# Reading a nanobody interface on an aldehyde-activating protein

The starting design was a 122-residue nanobody set against an aldehyde-activating protein from Pseudomonadota.

Target sequence, possibly a single domain: MRETYEGGCHCGALRYRVQGPLADVAHCHCSVCRRVSGGLLVTWATLPCTDFQWLSGTPQCYDSSPSCVRYFCSRCGAHLALSTDLSPETIDITVTSLDEPERVVPKKHIWTSNRLPWLHLDEHLPGEAEETL

Starting nanobody: QVQLQESGGGLVQAGGSLRLSCAVSGSISNPNFLDWYRQAPGKQRELVASLRKSGTTYYADSVKGRFTITRDNAKNTVYLQMNSLKPEDTAVYYCHAKGIDIEVTGYIYNYWGQGTQVTVSS

Co-folded model of the target and the binder:
Amino acid sequence: MRETYEGGCHCGALRYRVQGPLADVAHCHCSVCRRVSGGLLVTWATLPCTDFQWLSGTPQCYDSSPSCVRYFCSRCGAHLALSTDLSPETIDITVTSLDEPERVVPKKHIWTSNRLPWLHLDEHLPGEAEETL
Amino acid sequence: QVQLQESGGGLVQAGGSLRLSCAVSGSISNPNFLDWYRQAPGKQRELVASLRKSGTTYYADSVKGRFTITRDNAKNTVYLQMNSLKPEDTAVYYCHAKGIDIEVTGYIYNYWGQGTQVTVSS
């Protein structure tokens, strides 16, 4: 039986469902992730688009880079997902937007060349200076 | 359902121009991505140009300034104008659409065309 996860924004206007497992998980330190989220990094789970379904609400879209569109809640600002033409058959979700984010285990850091120098990292995870696709 | 059909490929001399067309049959109201990709023999498929839901366009560095993506909503057709063609532009070019089926299923759709060959001779 495949694992099912649900998540959404803070205010409840946007809800989604994903079919697991969620094994492709990374901490992204890139400056765009930091600025759009207001956080120190964003933890992404990457999964096939066929395993992802919006349940309610219509996400607001932001063209954040040449290859990326980001999805967020226009009511509360929560950043939920990212699509990229560099990997057209996948979608990334923010692990912190899951109802149970503790069920997901990060495997690596990406864009460590952009990390905030005062942020203490989990040194047991491998790091990539940029992103290997 | 939805089908994407490319046309306009062919053989052209270096420095020449071609216009690719992608006819969209079926209903796609406002995809997040309307793209052209290309794949040369023995290489990975790469994004060439994208037209976003907002109307913003994106181009790969290798084609910027030479290629232009446009859409004719009346004809439900996406175009790629390719100028100043180089032998390195030789590839099969694919039309692609990605978006959310928000009103019916909530699933993400990805539609691909069959491809059209572009060959640029030196």
């Amino acid at each position: 039986m495949r694992e099912t996860y649900e998540g959404g924004c803070h205010c409840g206007a946007l809800r989604y469902r994903v079919q697991g497992p969620l094994a492709d998980v990374a901490h992204c330190h890139c400056s765009v992730c930091r600025r759009v989220s207001g956080g120190l990094l964003v933890t992404w789970a990457t999964l096939p688009c066929t395993d992802f379904q919006w349940l309610s609400g219509t996400p607001q879209c932001y063209d954040s880079s040449p290859s990326c569109v980001r999805y967020f809640c226009s009511r509360c600002g929560a950043h939920l997902a990212l699509s990229t033409d560099l990997s057209p058959e996948t979608i990334d979700i923010t692990v912190t937007s899951l109802d149970e984010p503790e069920r997901v285990v990060p495997k690596k850091h990406i864009w460590t060349s952009n990390r905030l120098p005062w942020l203490h990292l989990d040194e047991h995870l491998p790091g990539e200076a940029e992103e290997t696709l | 359902q939805v089908q994407l059909q490319e046309s306009g490929g062919g053989l052209v001399q270096a420095g020449g121009s071609l216009r690719l067309s992608c006819a969209v049959s079926g209903s796609i109201s406002n995809p997040n991505f309307l793209d052209w990709y290309r794949q040369a023999p023995g290489k990975q498929r790469e994004l060439v140009a994208s037209l976003r839901k907002s109307g913003t366009t994106y181009y790969a560095d290798s084609v910027k300034g030479r290629f232009t993506i446009t859409r004719d909503n009346a004809k439900n057709t996406v175009y790629l104008q390719m100028n100043s063609l180089k032998p390195e532009d030789t590839a099969v070019y694919y039309c692609h659409a990605k978006g959310i089926d928000i009103e019916v299923t909530g699933y993400i759709y990805n539609y691909w065309g069959q491809g059209t060959q572009v060959t640029v001779s030196s």

Every structure and outcome here was a computational prediction, with nothing measured in a laboratory. Residues are numbered sequentially along each chain, not by an antibody scheme.

The nanobody's CDR3 lay along the target strand carrying F52, Q53 and W54, making backbone hydrogen bonds and resting its own I100 and I108 on hydrophobic side chains. CDR1 met the strand residues V69, Y71 and S83 of the target, while CDR2 reached target D63 and the following loop. The framework also took part, with binder Y37, L47 and W112 against the target loop running from D85 to E89.

Each variant was made from the best design so far, called the parent, and compared with it.

## K98N/I100N

In CDR3, K98 hydrogen-bonded to the backbone of target P88 and T90, and I100 lay against target W54 and Y71. Changing both to asparagine was predicted to be damaging. The variant could not be placed reliably on the target. Lost reach at 98 or lost hydrophobic surface at 100 may have been responsible.

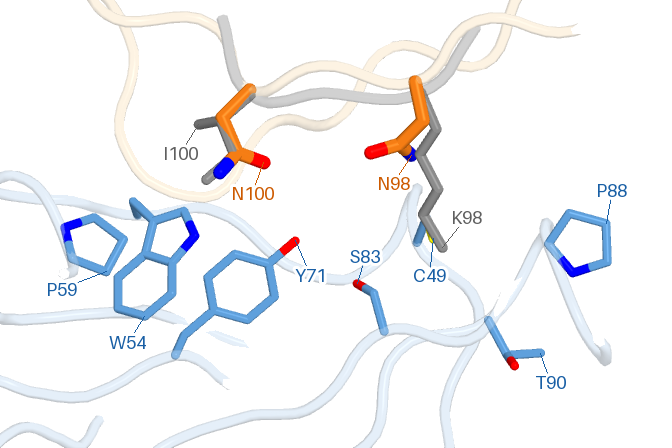
K98N/I100N laid onto the parent's pose near target W54, Y71, P88 and T90, with old side chains gray, new ones orange and target residues blue. In every panel, a dashed line is a polar contact in that particular model; some don't hold up in repeat predictions, and the text doesn't count them.

## F33N/I100S

These swaps replaced CDR1's F33, which covered target V69, S83 and D85, and I100, the partner of target W54 and Y71. The variant scored below the parent and had no dependable pose. Small polar groups probably covered these surfaces poorly, though neither swap could be blamed individually.

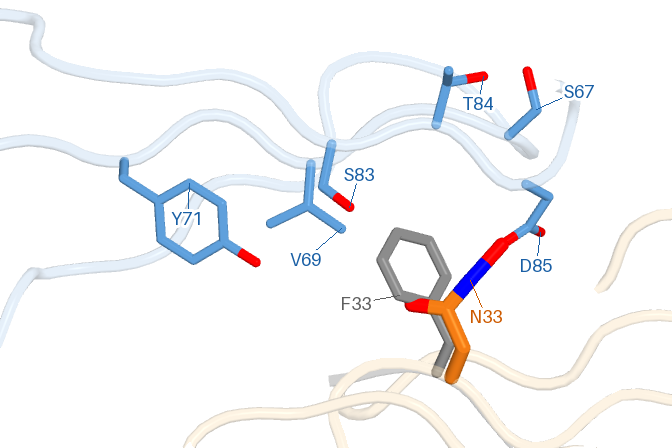
F33N beside target V69, Y71, S83 and D85.

## Y107Q/N110Y

Farther along CDR3, Y107 touched target F52 and Q53, while N110 met target E89 and bonded to the P88 backbone. The double swap ranked worse. Its placement was uncertain, leaving open whether removing one ring or adding another mattered more.

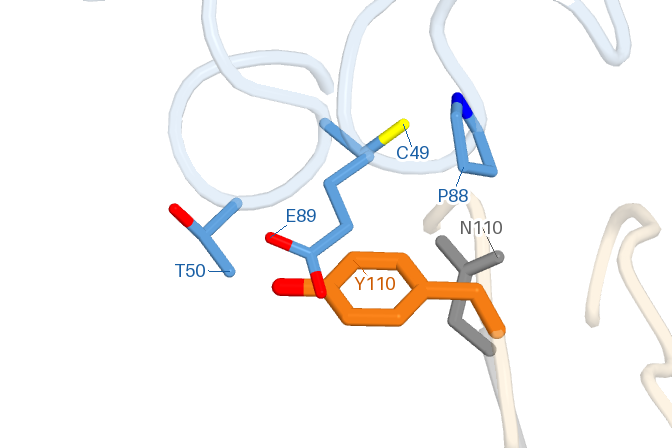
N110Y with target C49, T50, P88 and E89.

## N32W

N32 in CDR1 rested against target Y71. Tryptophan there was predicted to be tolerated, ranking about level with the parent, and was not kept. W32 still touched target Y71, while binder Y107 lost contact with target F52. The site apparently had room for a large ring but offered it no new partner.

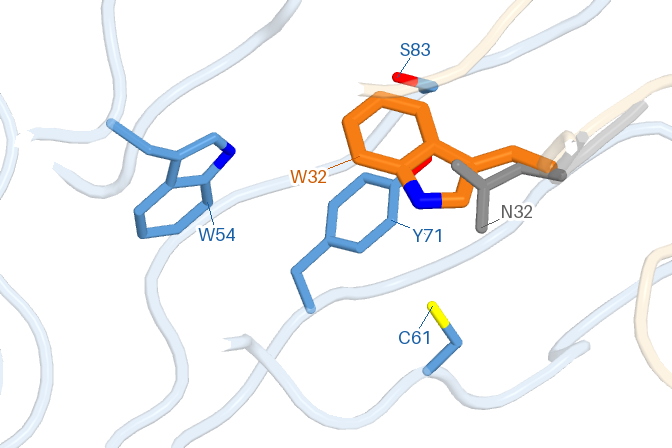
N32W among target W54, C61, Y71 and S83.

## G106D

G106 in CDR3 made a backbone-to-backbone hydrogen bond with target W54. Aspartate in its place was predicted to destabilize the complex, and no trustworthy pose emerged. Glycine allows close approach and unusual backbone angles, either of which this pairing may have needed.

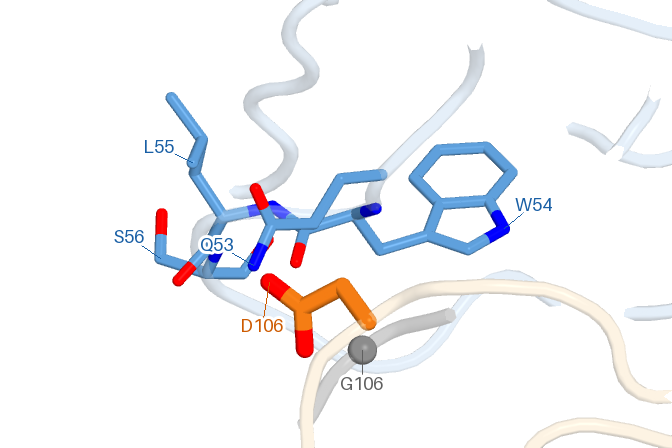
G106D laid onto the parent's pose beside target Q53, W54, L55 and S56.

## T105H

The neighboring binder residue, T105, used its backbone to bond with target Q53. With histidine there, the design scored below the parent and could not be positioned with confidence. A backbone contact did not explain this side-chain preference, although branched threonine may have helped keep the segment extended.

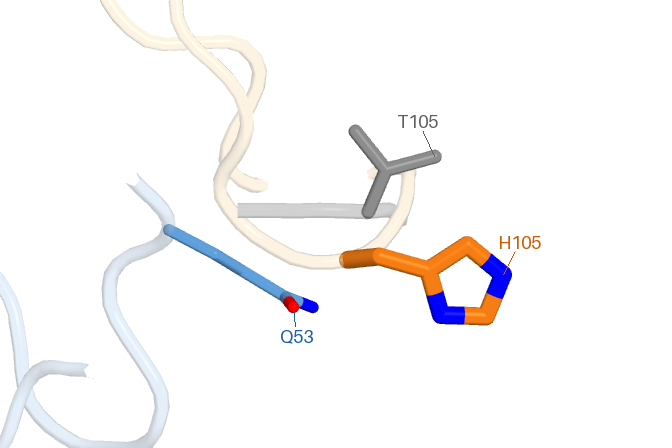
T105H next to target Q53.

## I108D

I108 in CDR3 sat in a hydrophobic patch formed by target C49, F52 and I91. The swap to aspartate was predicted to be damaging, and the binding arrangement became uncertain. Burying a carboxylate there would probably have stripped away its water without supplying a compensating partner.

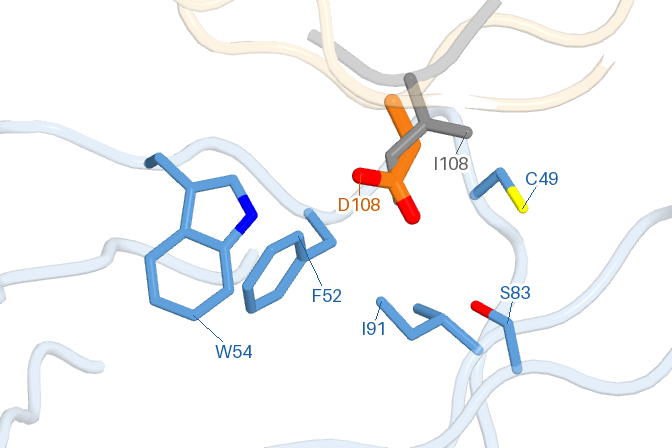
I108D facing target C49, F52 and I91.

## N32Q

This swap lengthened binder N32, the neighbor of target Y71, by one methylene while keeping its amide. The variant ranked far better and became the parent. Q32 touched target C61 instead. Elsewhere, binder T56 gained a hydrogen bond to target D63, and binder N110 lost its bond to the target P88 backbone. Because tryptophan had brought no gain, flexible polar reach seemed a likelier explanation than size alone.

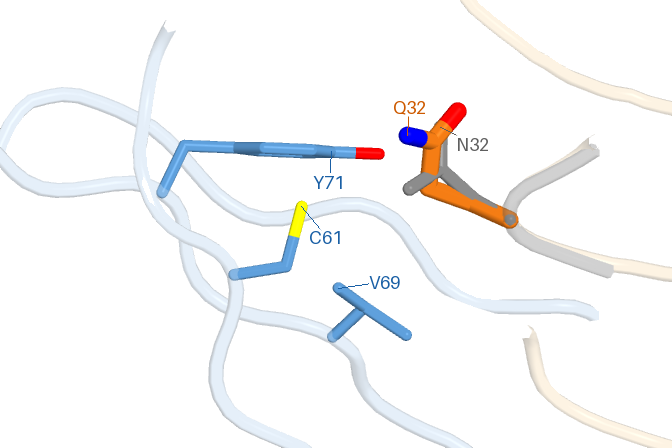
N32Q with target C61, V69 and Y71.

## S50A

In the parent, now carrying Q32, the CDR2 residue S50 hydrogen-bonded to target D85. Alanine scored about the same and was not carried forward. A50 only grazed target D85, but binder R52 formed a salt bridge with it. Binder N110 regained its bond to target P88, while binder T56 lost its bond to target D63. These exchanges may have offset the missing hydroxyl.

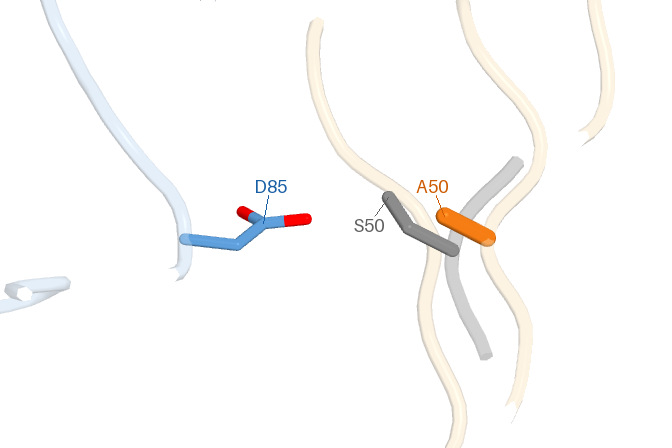
S50A beside target D85.

## I108P

Proline replaced binder I108 at its contact with target C49, F52 and I91. This variant ranked worse than the parent. P108 kept target C49 and F52 but no longer reached I91, and binder L47 and S50 lost their contacts with target D85. Proline probably filled the patch less completely while constraining the backbone. Together with the aspartate result, this suggested a need for both nonpolar character and sufficient reach.

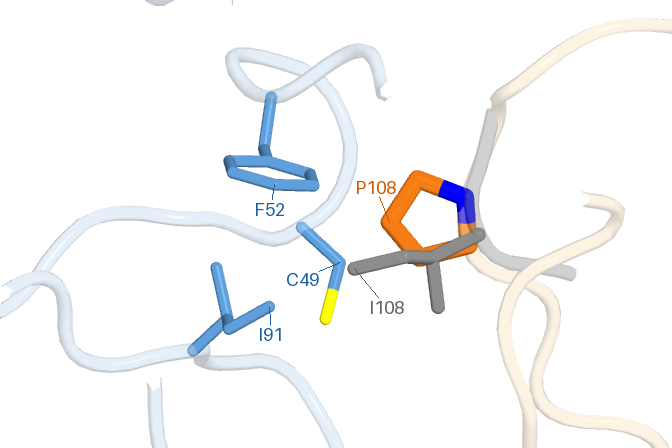
I108P against target C49, F52 and I91.

## F33S/G106V

Binder F33 lay over target V69, S83 and D85, and G106 paired with the target W54 backbone. Swapping them for serine and valine was predicted to destabilize the complex. S33 found no steady partner, and V106 touched target W54 without the backbone bond. The nanobody shifted, bringing its Q32 to target D63 and V69 while its Y37, L47 and S50 lost contacts with target D85. Either the missing ring or the added bulk could have driven that movement.

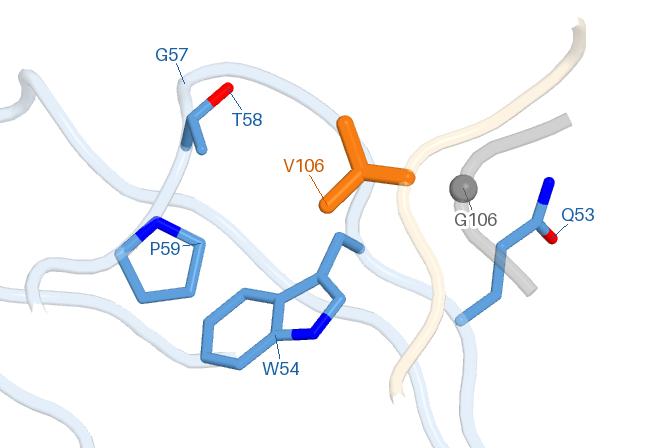
G106V near target Q53, W54, G57, T58 and P59.

## K98W

Binder K98, bonded to the backbone of target P88 and T90, was changed to tryptophan. The result scored below the parent. W98 kept the bond to target P88 and pressed against C49, S83 and P88, but the T90 bond disappeared, as did the bond from binder W112 to target E89. The extra packing may not have repaid the loss of a flexible, positive side chain beside an acidic loop.

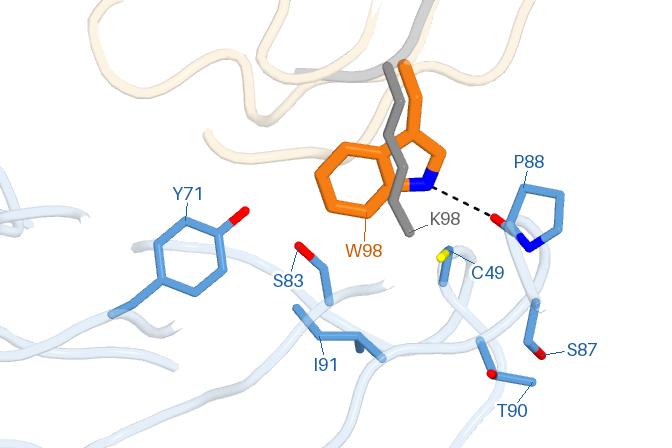
K98W among target C49, S83, P88 and T90.

## F33S/R52I

Serine replaced binder F33 over target V69, S83 and D85. Isoleucine replaced CDR2's R52, which touched target D63 and S67 and bonded to the P66 backbone. The pair ranked far worse, with no reliable placement. Disturbing adjacent parts of the interface together may have left too little to orient the nanobody.

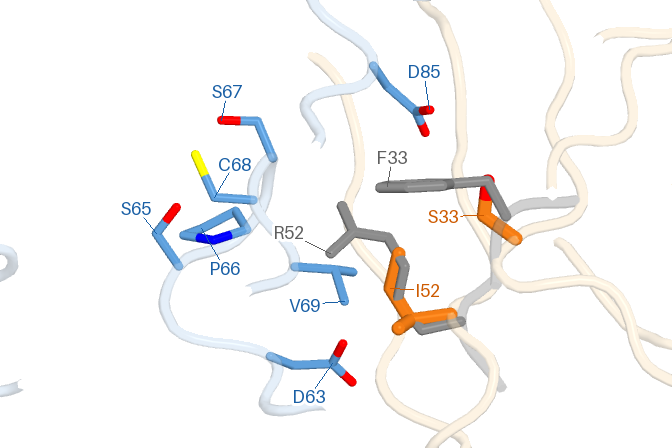
F33S/R52I laid onto the parent's pose near target D63, P66, S67, V69 and D85.

## R52T/N110M

Here binder R52, in contact with target D63, P66 and S67, became threonine, and binder N110, against target E89, became methionine. The combination was predicted to be advantageous, and both swaps joined Q32 in the new parent. T52 hydrogen-bonded to target D63 and nestled against D63 and V69, while M110 stayed on target E89.

Binder F33, D35 and L47 gained packing with target S67, D85 and L86, respectively. In exchange, binder S50 and K98 lost their bonds to target D85 and T90, and binder W112 came off target P88. A compact hydroxyl-bearing residue at 52 may have allowed closer seating, but neither swap was tested alone.

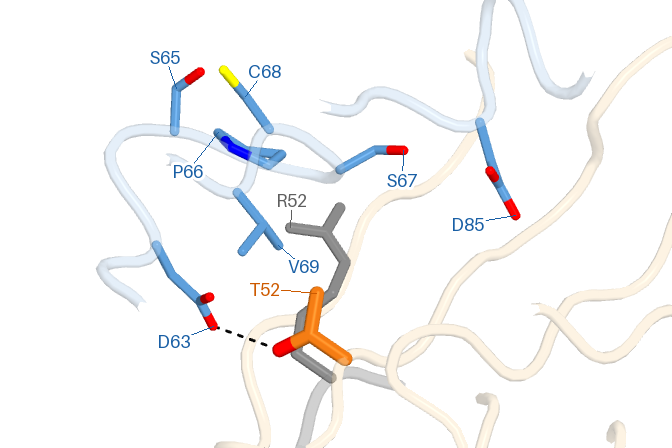
R52T with target D63, P66, S67 and V69.

## T56K

In this parent, CDR2's T56 both touched and hydrogen-bonded to target D63. Lysine there scored far below the parent. K56 still touched target D63 but bonded to its backbone. Binder T52 lost target V69, and binder H96 and K98 lost their hydrogen bond and salt bridge to target D85. A short hydroxyl apparently suited this spot better than a long cation, despite the nearby negative charge.

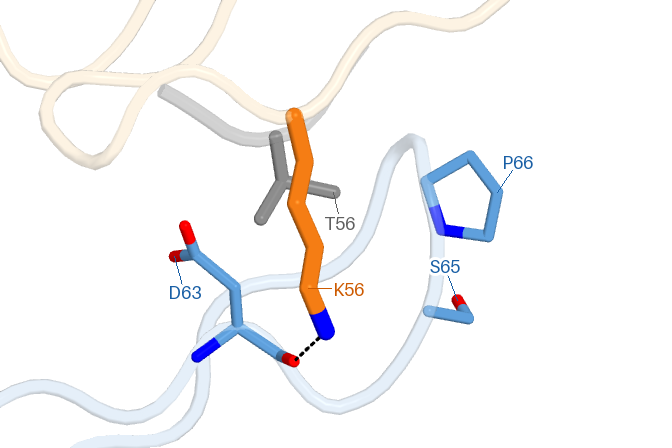
T56K beside target D63, S65 and P66.

## F33D/S50A

Binder F33 now spanned target S67, V69, S83 and D85, whereas S50 only brushed target S67. Changing them to aspartate and alanine was predicted to be severely damaging, and the pose was left unresolved. S50A had been tolerated in an earlier parent, so suspicion fell on F33D, which removed the ring and would have put a negative charge near target D85.

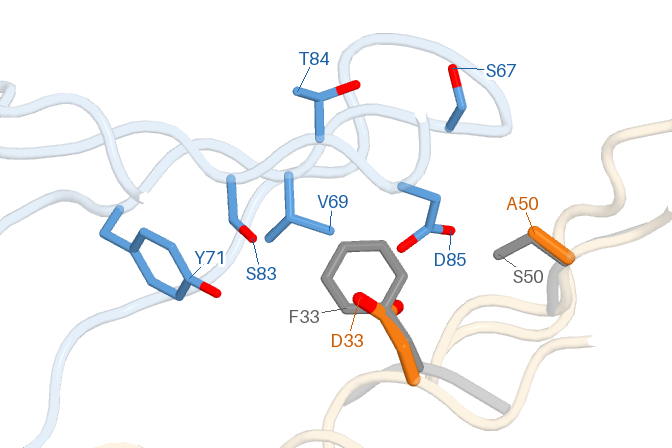
F33D/S50A near target S67, V69, S83 and D85.

## Y58R/I100A

Y58 in CDR2 lay against target loop residues P66, S67 and L86, and I100 in CDR3 against target W54 and Y71. With both swapped, the design ranked far worse and gave no credible arrangement on the target. Packing was probably weakened in separate regions, though each swap's share remained unknown.

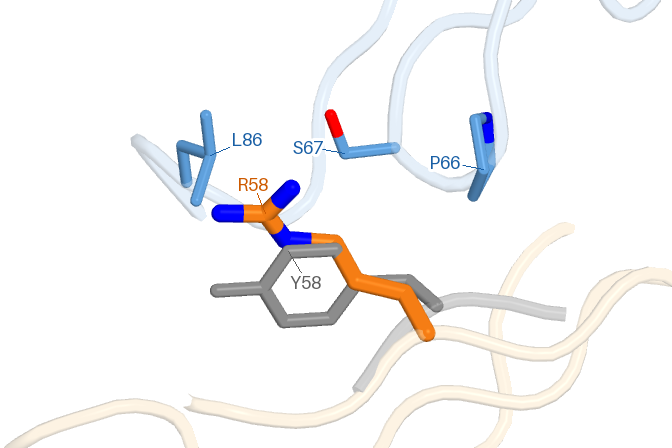
Y58R with target P66, S67 and L86.

## S50N

Asparagine replaced binder S50, which made only glancing contact with target S67. The swap was predicted to destabilize the complex greatly. N50 formed hydrogen bonds to target D85 and the P66 backbone, yet binder D35, L47 and T52 lost their packing against target D85, L86 and V69. The larger amide may have wedged the surfaces apart, costing more than its bonds returned. That reading also fitted the earlier tolerance of small alanine.

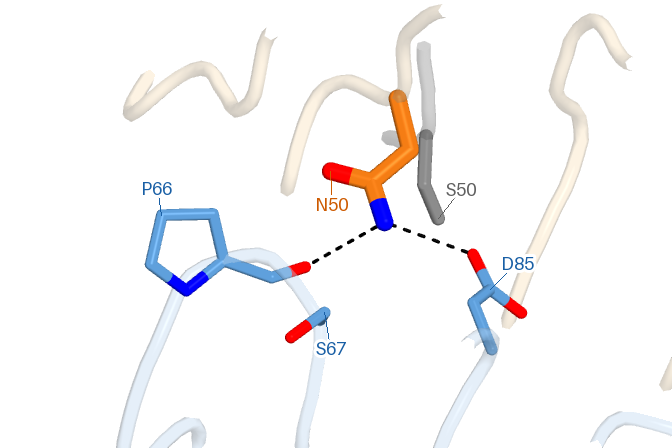
S50N among target P66, S67 and D85.

## The resulting design: N32Q/R52T/N110M

The best design overall carried N32Q/R52T/N110M and ranked far better than the start. Its interface was predicted with moderate confidence, and its Q32 now lay against target V69.

Final nanobody: QVQLQESGGGLVQAGGSLRLSCAVSGSISNPQFLDWYRQAPGKQRELVASLTKSGTTYYADSVKGRFTITRDNAKNTVYLQMNSLKPEDTAVYYCHAKGIDIEVTGYIYMYWGQGTQVTVSS

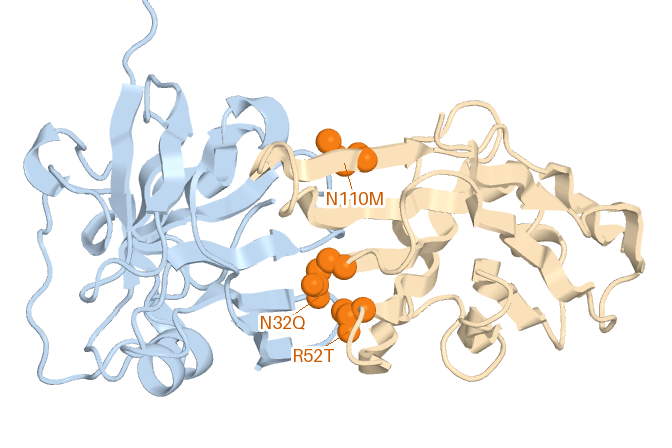
The whole final complex, with the target pale blue, the binder pale orange and the side chains changed by N32Q/R52T/N110M as orange spheres.

## What this target wants from a binder

The predictions favored hydrophobic cover on the target's strands: binder F33 over target V69 and S83, I100 against target W54 and Y71, and I108 in the patch of target C49, F52 and I91. The evidence was most direct for I108, since F33 and I100 were only changed alongside other residues. Binder T105 and G106 were preferred where CDR3 followed target Q53 and W54.

Around target D63, the predictions favored short hydroxyl side chains, supplied by binder T52, S54 and T56, although S54 was never varied and T52 arrived together with M110. They also favored glutamine at binder position 32, a small residue at 50 and lysine at 98 beside the target's acidic loop.

The changes to avoid, by these predictions, were charged or small polar groups at the hydrophobic positions, proline at 108, a side chain at 106, and extra bulk at 50, 56 or 98. New contacts alone were a poor guide, because variants that gained them often gave up others and ranked worse.